# Nanobody design against a Rhizobium DUF982 protein

The target is a DUF982 domain-containing protein from Rhizobium.

Target sequence: MCLPSGLTLINCVIHNVPFLECGSGNLVPAPGWVIIVVERNRTLHTIASAAEALDMLFTNWPVVSGTAFVLALEACAGTVSGAVTQEEAQSAFLAAAVEAKVAFRIA

Starting nanobody, numbered sequentially: EVQLVESGGGLVQPGRSLTLSCAASGSISNSFLYGWYRQAPGKQRELVAAIYDEKTKYADSVKGRFTISRDNAKNSIYLQMNSLRPEDTALYYCARLTGYRSSERYWGQGTQVTVSS

All structures and outcomes here come from computation, not from laboratory measurement.

## CDR1 and the target's helices

Q: Binder L33 rests on target F58, L73 and A77, while binder F32 grazes target S81. How does F32H/L33F fare?

A: It scores below the starting design, which remains the incumbent. F33 meets the same helical residues, and H32 has no lasting contact. The ring may fit less well than leucine, but the mutations are not separated.

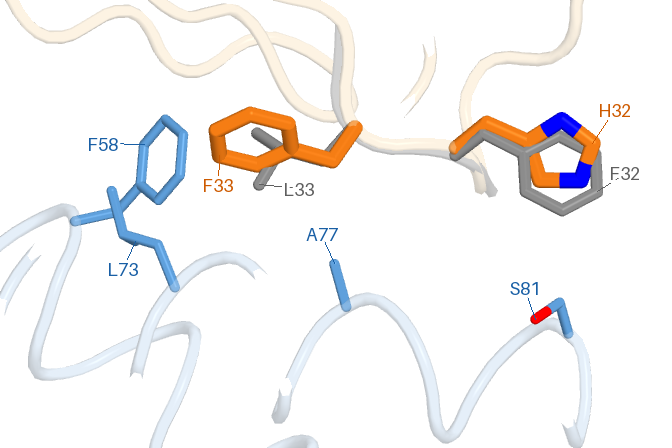
F32H/L33F, with old side chains in gray, new ones in orange, and target F58, L73, A77 and S81 in blue. In every panel, a dashed line is a polar contact in that particular model; the text goes by what most predictions agree on, which may be fewer bonds.

Q: What does L33H alone do against target F58, L73 and A77?

A: This variant is a poorer predicted binder and is dropped. The model cannot place it reliably, though a polar ring plausibly suits this hydrophobic patch badly.

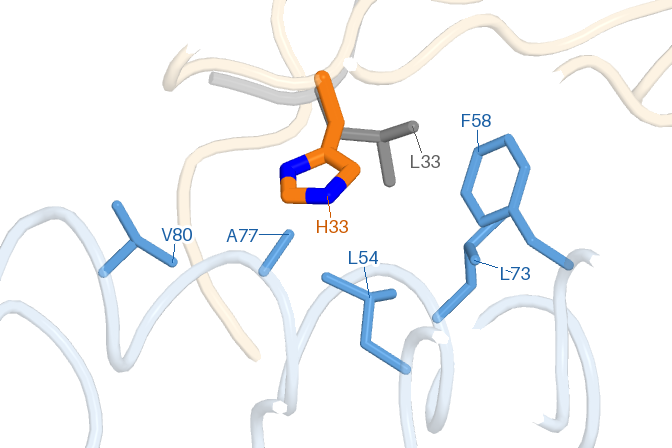
L33H with target L54, F58, L73, A77 and V80.

## CDR2 and CDR3 around target F58 and E74

Q: In CDR2, Y52 lies against target L54 and F58. What follows when Y52F removes its hydroxyl?

A: The variant is predicted to bind better and becomes the incumbent. F52 keeps both contacts and adds target A77 and V80, although binder Y37 loses its hydrogen bond to target E74. The nonpolar ring probably settles more easily among these hydrophobic side chains.

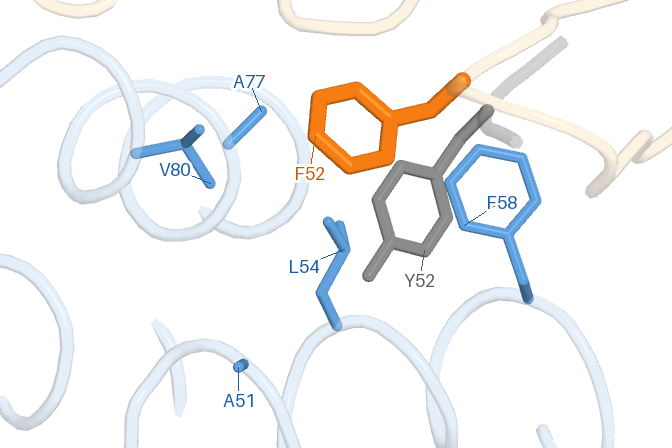
Y52F with target L54, F58, A77 and V80.

Q: Binder I51 and Y58 only brush target F58 and V64, respectively. What comes of I51L/Y58D?

A: The score hardly moves, so the incumbent stays. Both positions remain peripheral, which may explain the tolerance. Elsewhere, binder T98 gains a backbone hydrogen bond to target S81, while binder K57 loses one to target W61.

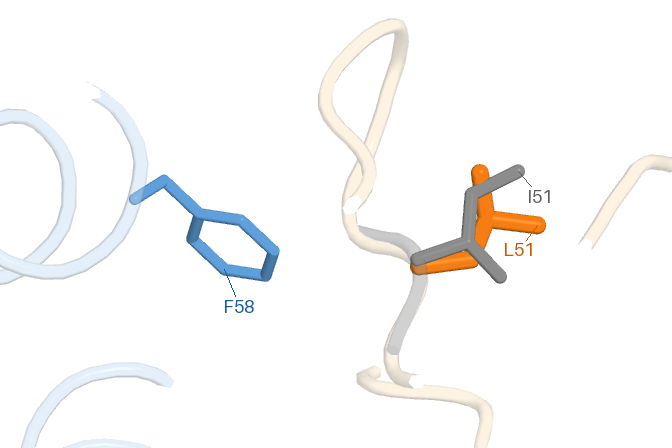
I51L beside target F58.

Q: R105 in CDR3 forms a salt bridge with target E74. How does R105K compare?

A: It scores about level with the incumbent and is not kept. Lysine preserves the charge and the bridge, so it seems an equivalent partner.

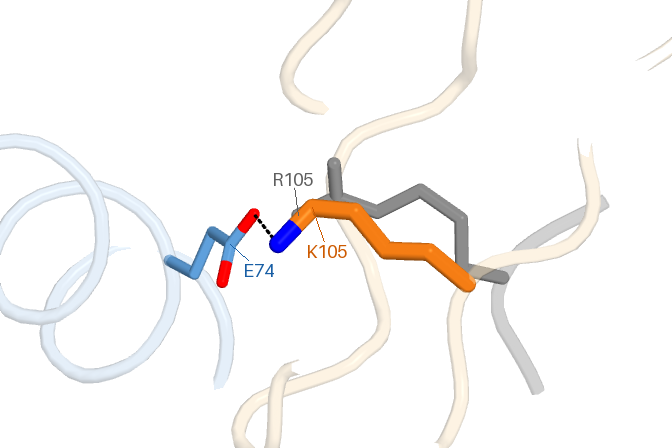
R105K beside target E74.

Q: Binder K57 touches target F58, V64 and F69 and hydrogen-bonds to the W61 backbone, while binder R105 pairs with target E74. What does K57A/R105D do?

A: It is superior by the score, and both mutations carry forward. A57 touches only target F58, and D105 puts a negative charge near E74. Neither change explains the gain. Binder Y100 adds contacts with target E74 and A92, which may help, but neither mutation can be credited alone.

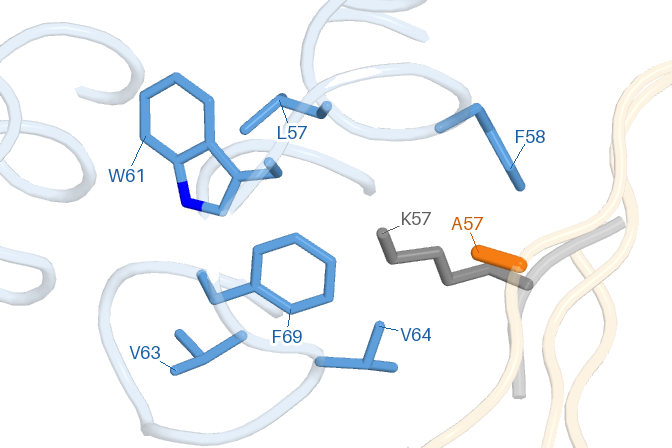
K57A with target F58, W61, V64 and F69.

Q: Binder I51 skims target F58. What is the effect of I51F?

A: The variant scores far below the incumbent. F51 still only skims F58, and although framework contacts appear, binder A50 loses target F58 and binder Y100 loses target A92. The larger side chain may disturb how CDR2 sits.

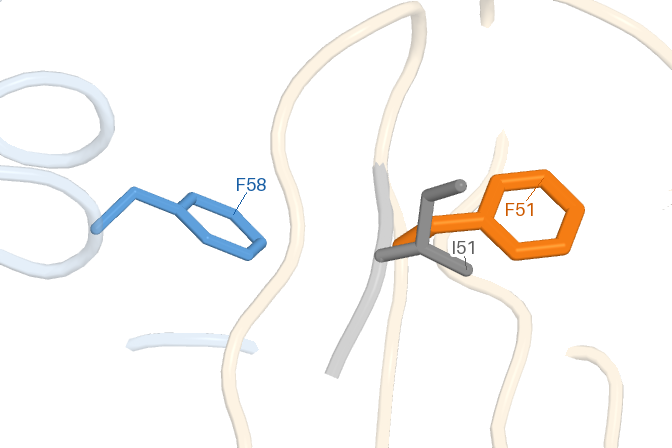
I51F beside target F58.

Q: Binder A57 touches target F58, and T98 in CDR3 has no stable partner. How does A57R/T98S fare?

A: It is much less likely to bind, by the model. R57 hydrogen-bonds to the target backbone at L57, W61 and V63 and lies against F58 and V64; S98 grazes target G78, S81 and A83. Confining a long, charged side chain may cost more than these bonds repay, though either mutation could contribute.

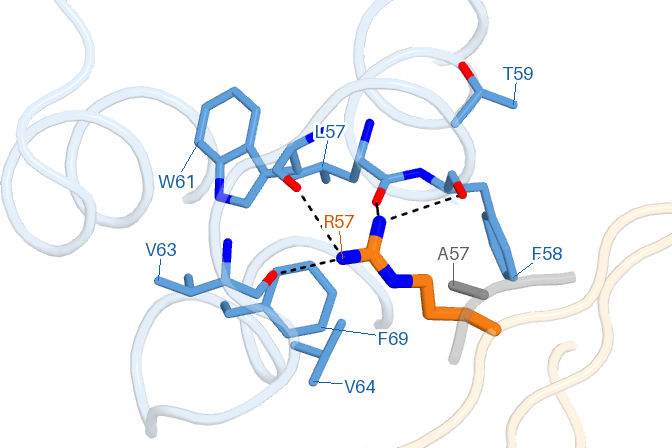
A57R with target L57, F58, W61, V63 and V64.

Q: Binder F52 sits among target L54, F58, A77 and V80. What happens with F52A?

A: Predicted binding is far worse, and no dependable arrangement of the complex emerges. A methyl group presumably cannot fill the space the ring occupies.

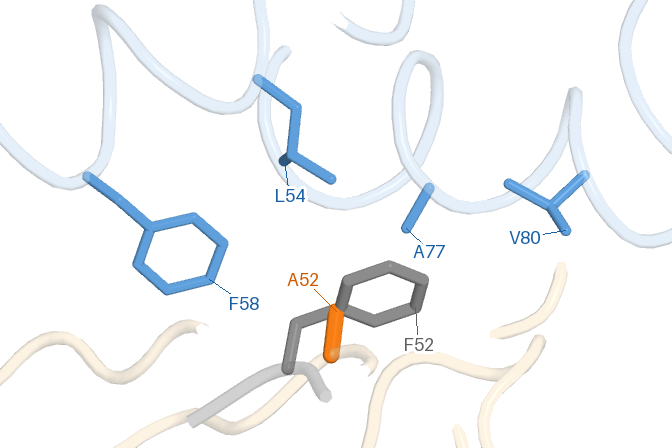
F52A with target L54, F58, A77 and V80.

Q: Binder Y58 brushes target V64. R101 in CDR3 forms a salt bridge with target E88, touches V84 and hydrogen-bonds to the A83 backbone. What does Y58W/R101A yield?

A: A much poorer predicted binder. W58 remains marginal, A101 holds none of arginine's contacts, and binder Y100 leaves target E74. Losing the arginine is the likelier cause, although it is not tested alone.

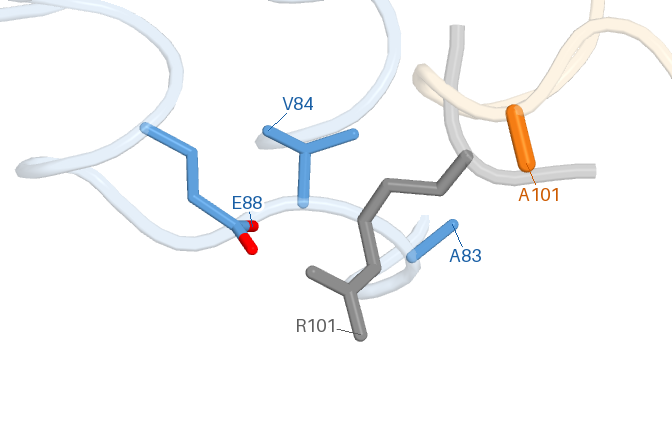
R101A with target A83, V84 and E88.

Q: With binder A57 resting on target F58, what does A57R do by itself?

A: It is inferior by the score, so alanine stays. R57 reaches target F58, W61 and V64 and hydrogen-bonds to the W61 backbone. The added contacts bring no benefit, suggesting that this position prefers a small side chain to a long, positive one.

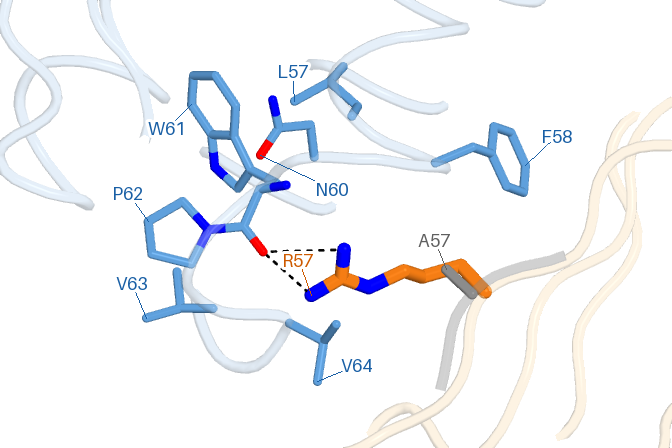
A57R with target F58, W61 and V64.

## The CDR loops at the centre and rim

Q: Neither binder F32 nor T98 holds a consistent target contact. How does F32Q/T98S compare?

A: It scores above the incumbent and replaces it. Q32 has no regular partner and S98 only grazes target E74, so contacts do not explain the gain, and neither mutation is isolated.

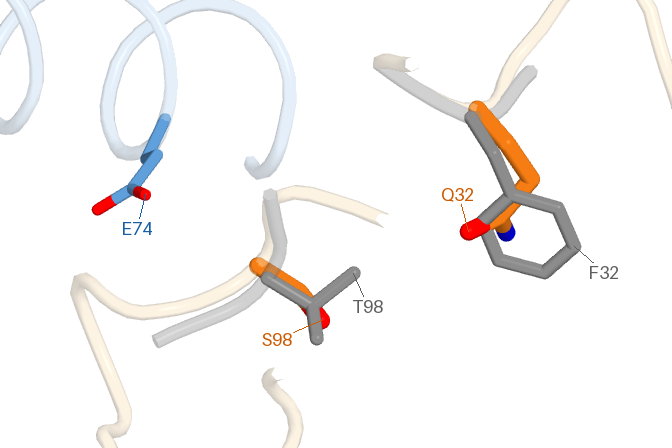
F32Q/T98S with target E74.

Q: What follows when F52K replaces the binder ring that meets target L54, F58, A77 and V80?

A: The variant is predicted to bind far worse. K52 retains only F58, the nanobody shifts, and binder L33 loses target L73 and E74. A flexible, charged side chain seems a poor match for this nonpolar surface.

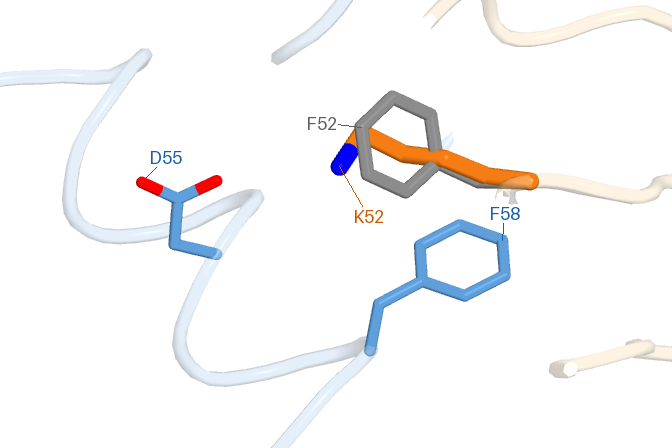
F52K with target D55 and F58, the old binder overlaid on the new pose.

Q: Binder K55 lies against target D55 and F58, and binder S98 grazes target E74. What comes of K55N/S98R?

A: It scores far below the incumbent. The model finds no trustworthy placement, so the cause is uncertain: losing a positive charge beside D55 or crowding position 98 could each matter.

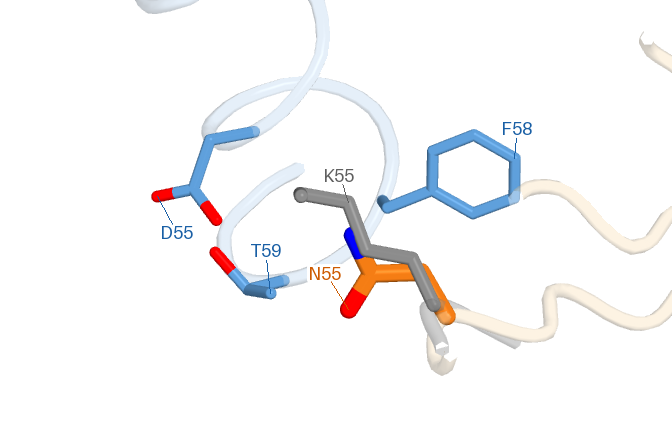
K55N with target D55, F58 and T59.

Q: Binder L33 now touches target F58, L73 and E74, with binder S98 at the edge of E74. How does L33I/S98N fare?

A: By the model, it is much less likely to bind. I33 meets target L73 and A77, N98 has no lasting contact, and binder F52 loses target V80. Isoleucine branches nearer the backbone, which may upset the packing shared by positions 33 and 52.

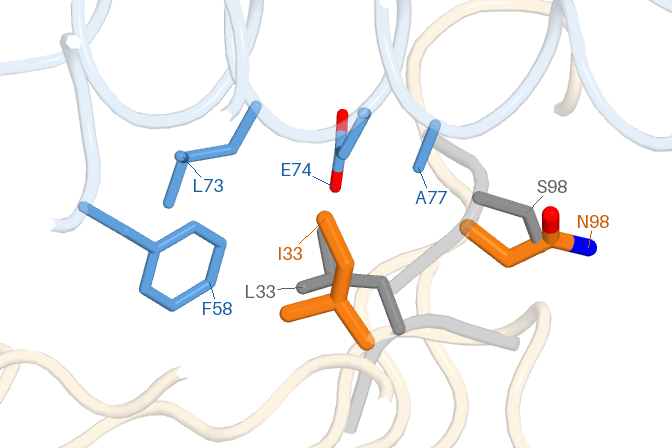
L33I/S98N with target F58, L73, E74 and A77.

Q: L97 in CDR3 leans on target E74. What does L97R do?

A: The result is far inferior by the score. R97 keeps the contact and adds a salt bridge, but binder L47 trades target V64 for V70, and binder Y100 loses target A92. Accommodating arginine probably costs more than the charge pair returns.

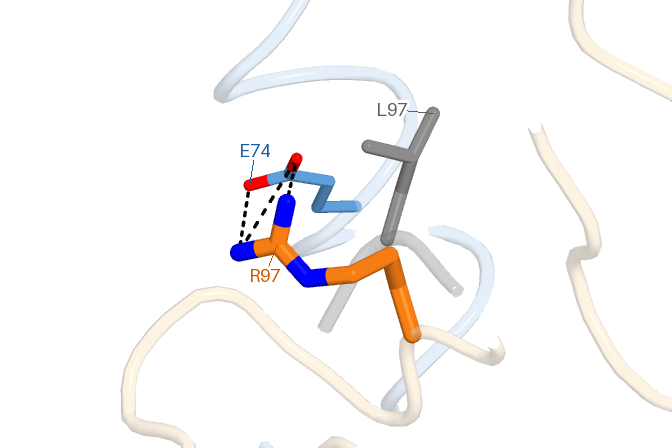
L97R beside target E74.

Q: What is the effect of L33I alone, where leucine meets target F58, L73 and E74?

A: It is a much poorer predicted binder, even without S98N. I33 touches target F58, L73 and A77, and binder F52 again loses target V80. Since the two side chains are isomers, shape is the likely reason.

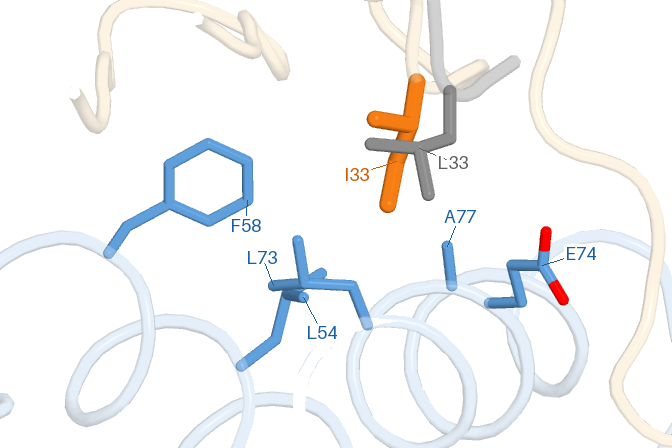
L33I with target F58, L73, E74 and A77.

Q: E54 in CDR2 and S102 in CDR3 have no persistent target contacts. How does E54T/S102D compare?

A: It is a better predicted binder and becomes the incumbent. Neither new residue engages the target steadily, so contacts offer no explanation. Moving a negative charge between the loops might alter their shape or their longer-range electrostatics.

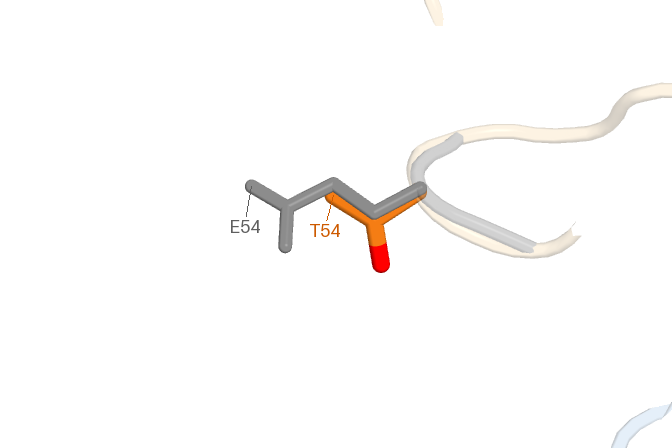
E54T, with no target residue near enough to draw.

Q: Binder L33 contacts target F58, L73, E74 and A77, while binder Y100 covers target A75, V84 and A92. What happens with L33I/Y100L?

A: It scores far below the incumbent. The nanobody shifts: I33 meets target L54 and F58, L100 has no stable contact, and binder F52 loses target A77 and V80. L33I is already costly alone, so the share due to losing the tyrosine is unclear.

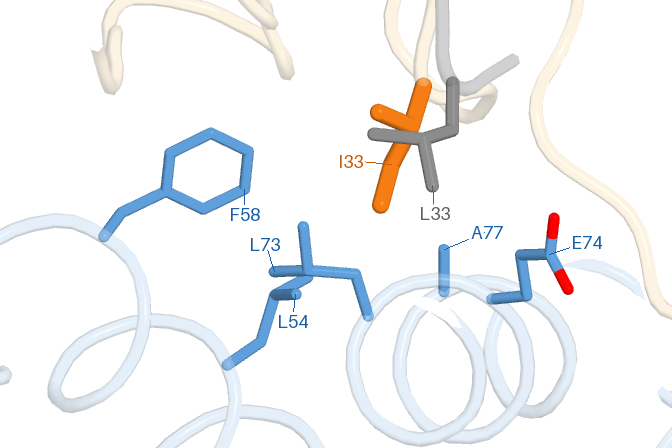
L33I with target L54, F58, L73, E74 and A77.

## The whole interface

The best design carries F32Q/Y52F/E54T/K57A/T98S/S102D/R105D. It is predicted to bind far better than the start, and its interface is modelled with confidence.

Final sequence: EVQLVESGGGLVQPGRSLTLSCAASGSISNSQLYGWYRQAPGKQRELVAAIFDTKTAYADSVKGRFTISRDNAKNSIYLQMNSLRPEDTALYYCARLSGYRDSEDYWGQGTQVTVSS

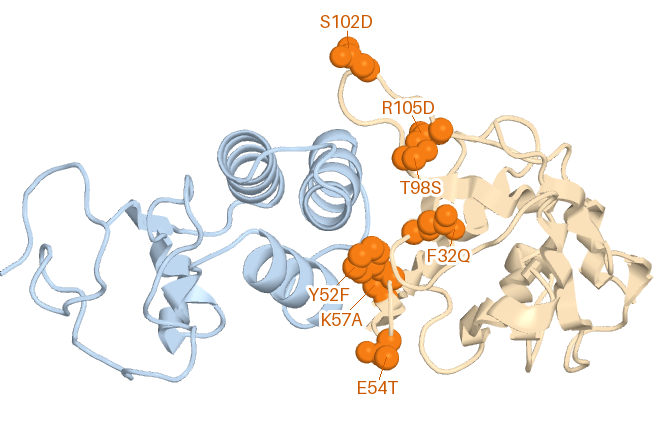
The final complex, with the target pale blue, the binder pale orange and side chains that differ from the start as orange spheres.

The predictions favor a closely fitted hydrophobic centre, with binder L33 and F52 covering target L54, F58, L73, A77 and V80. Leucine at 33 scores above isoleucine and histidine, and phenylalanine at 52 above tyrosine, alanine and lysine. Binder A50 and a small residue at 57 add packing around target F58.

Around that centre, the predictions favor binder L97 against target E74. They also support keeping K55 beside target D55, aromatic Y100 on target A75, V84 and A92, and positive R101 opposite target E88, though these three rest on paired mutations. F32Q/T98S and E54T/S102D are favored as pairs despite little direct contact.

The predictions disfavor reshaping position 33, shrinking or charging 52, placing a bulky ring at 51, and introducing arginine at 57 or 97, even where it adds a hydrogen bond or salt bridge.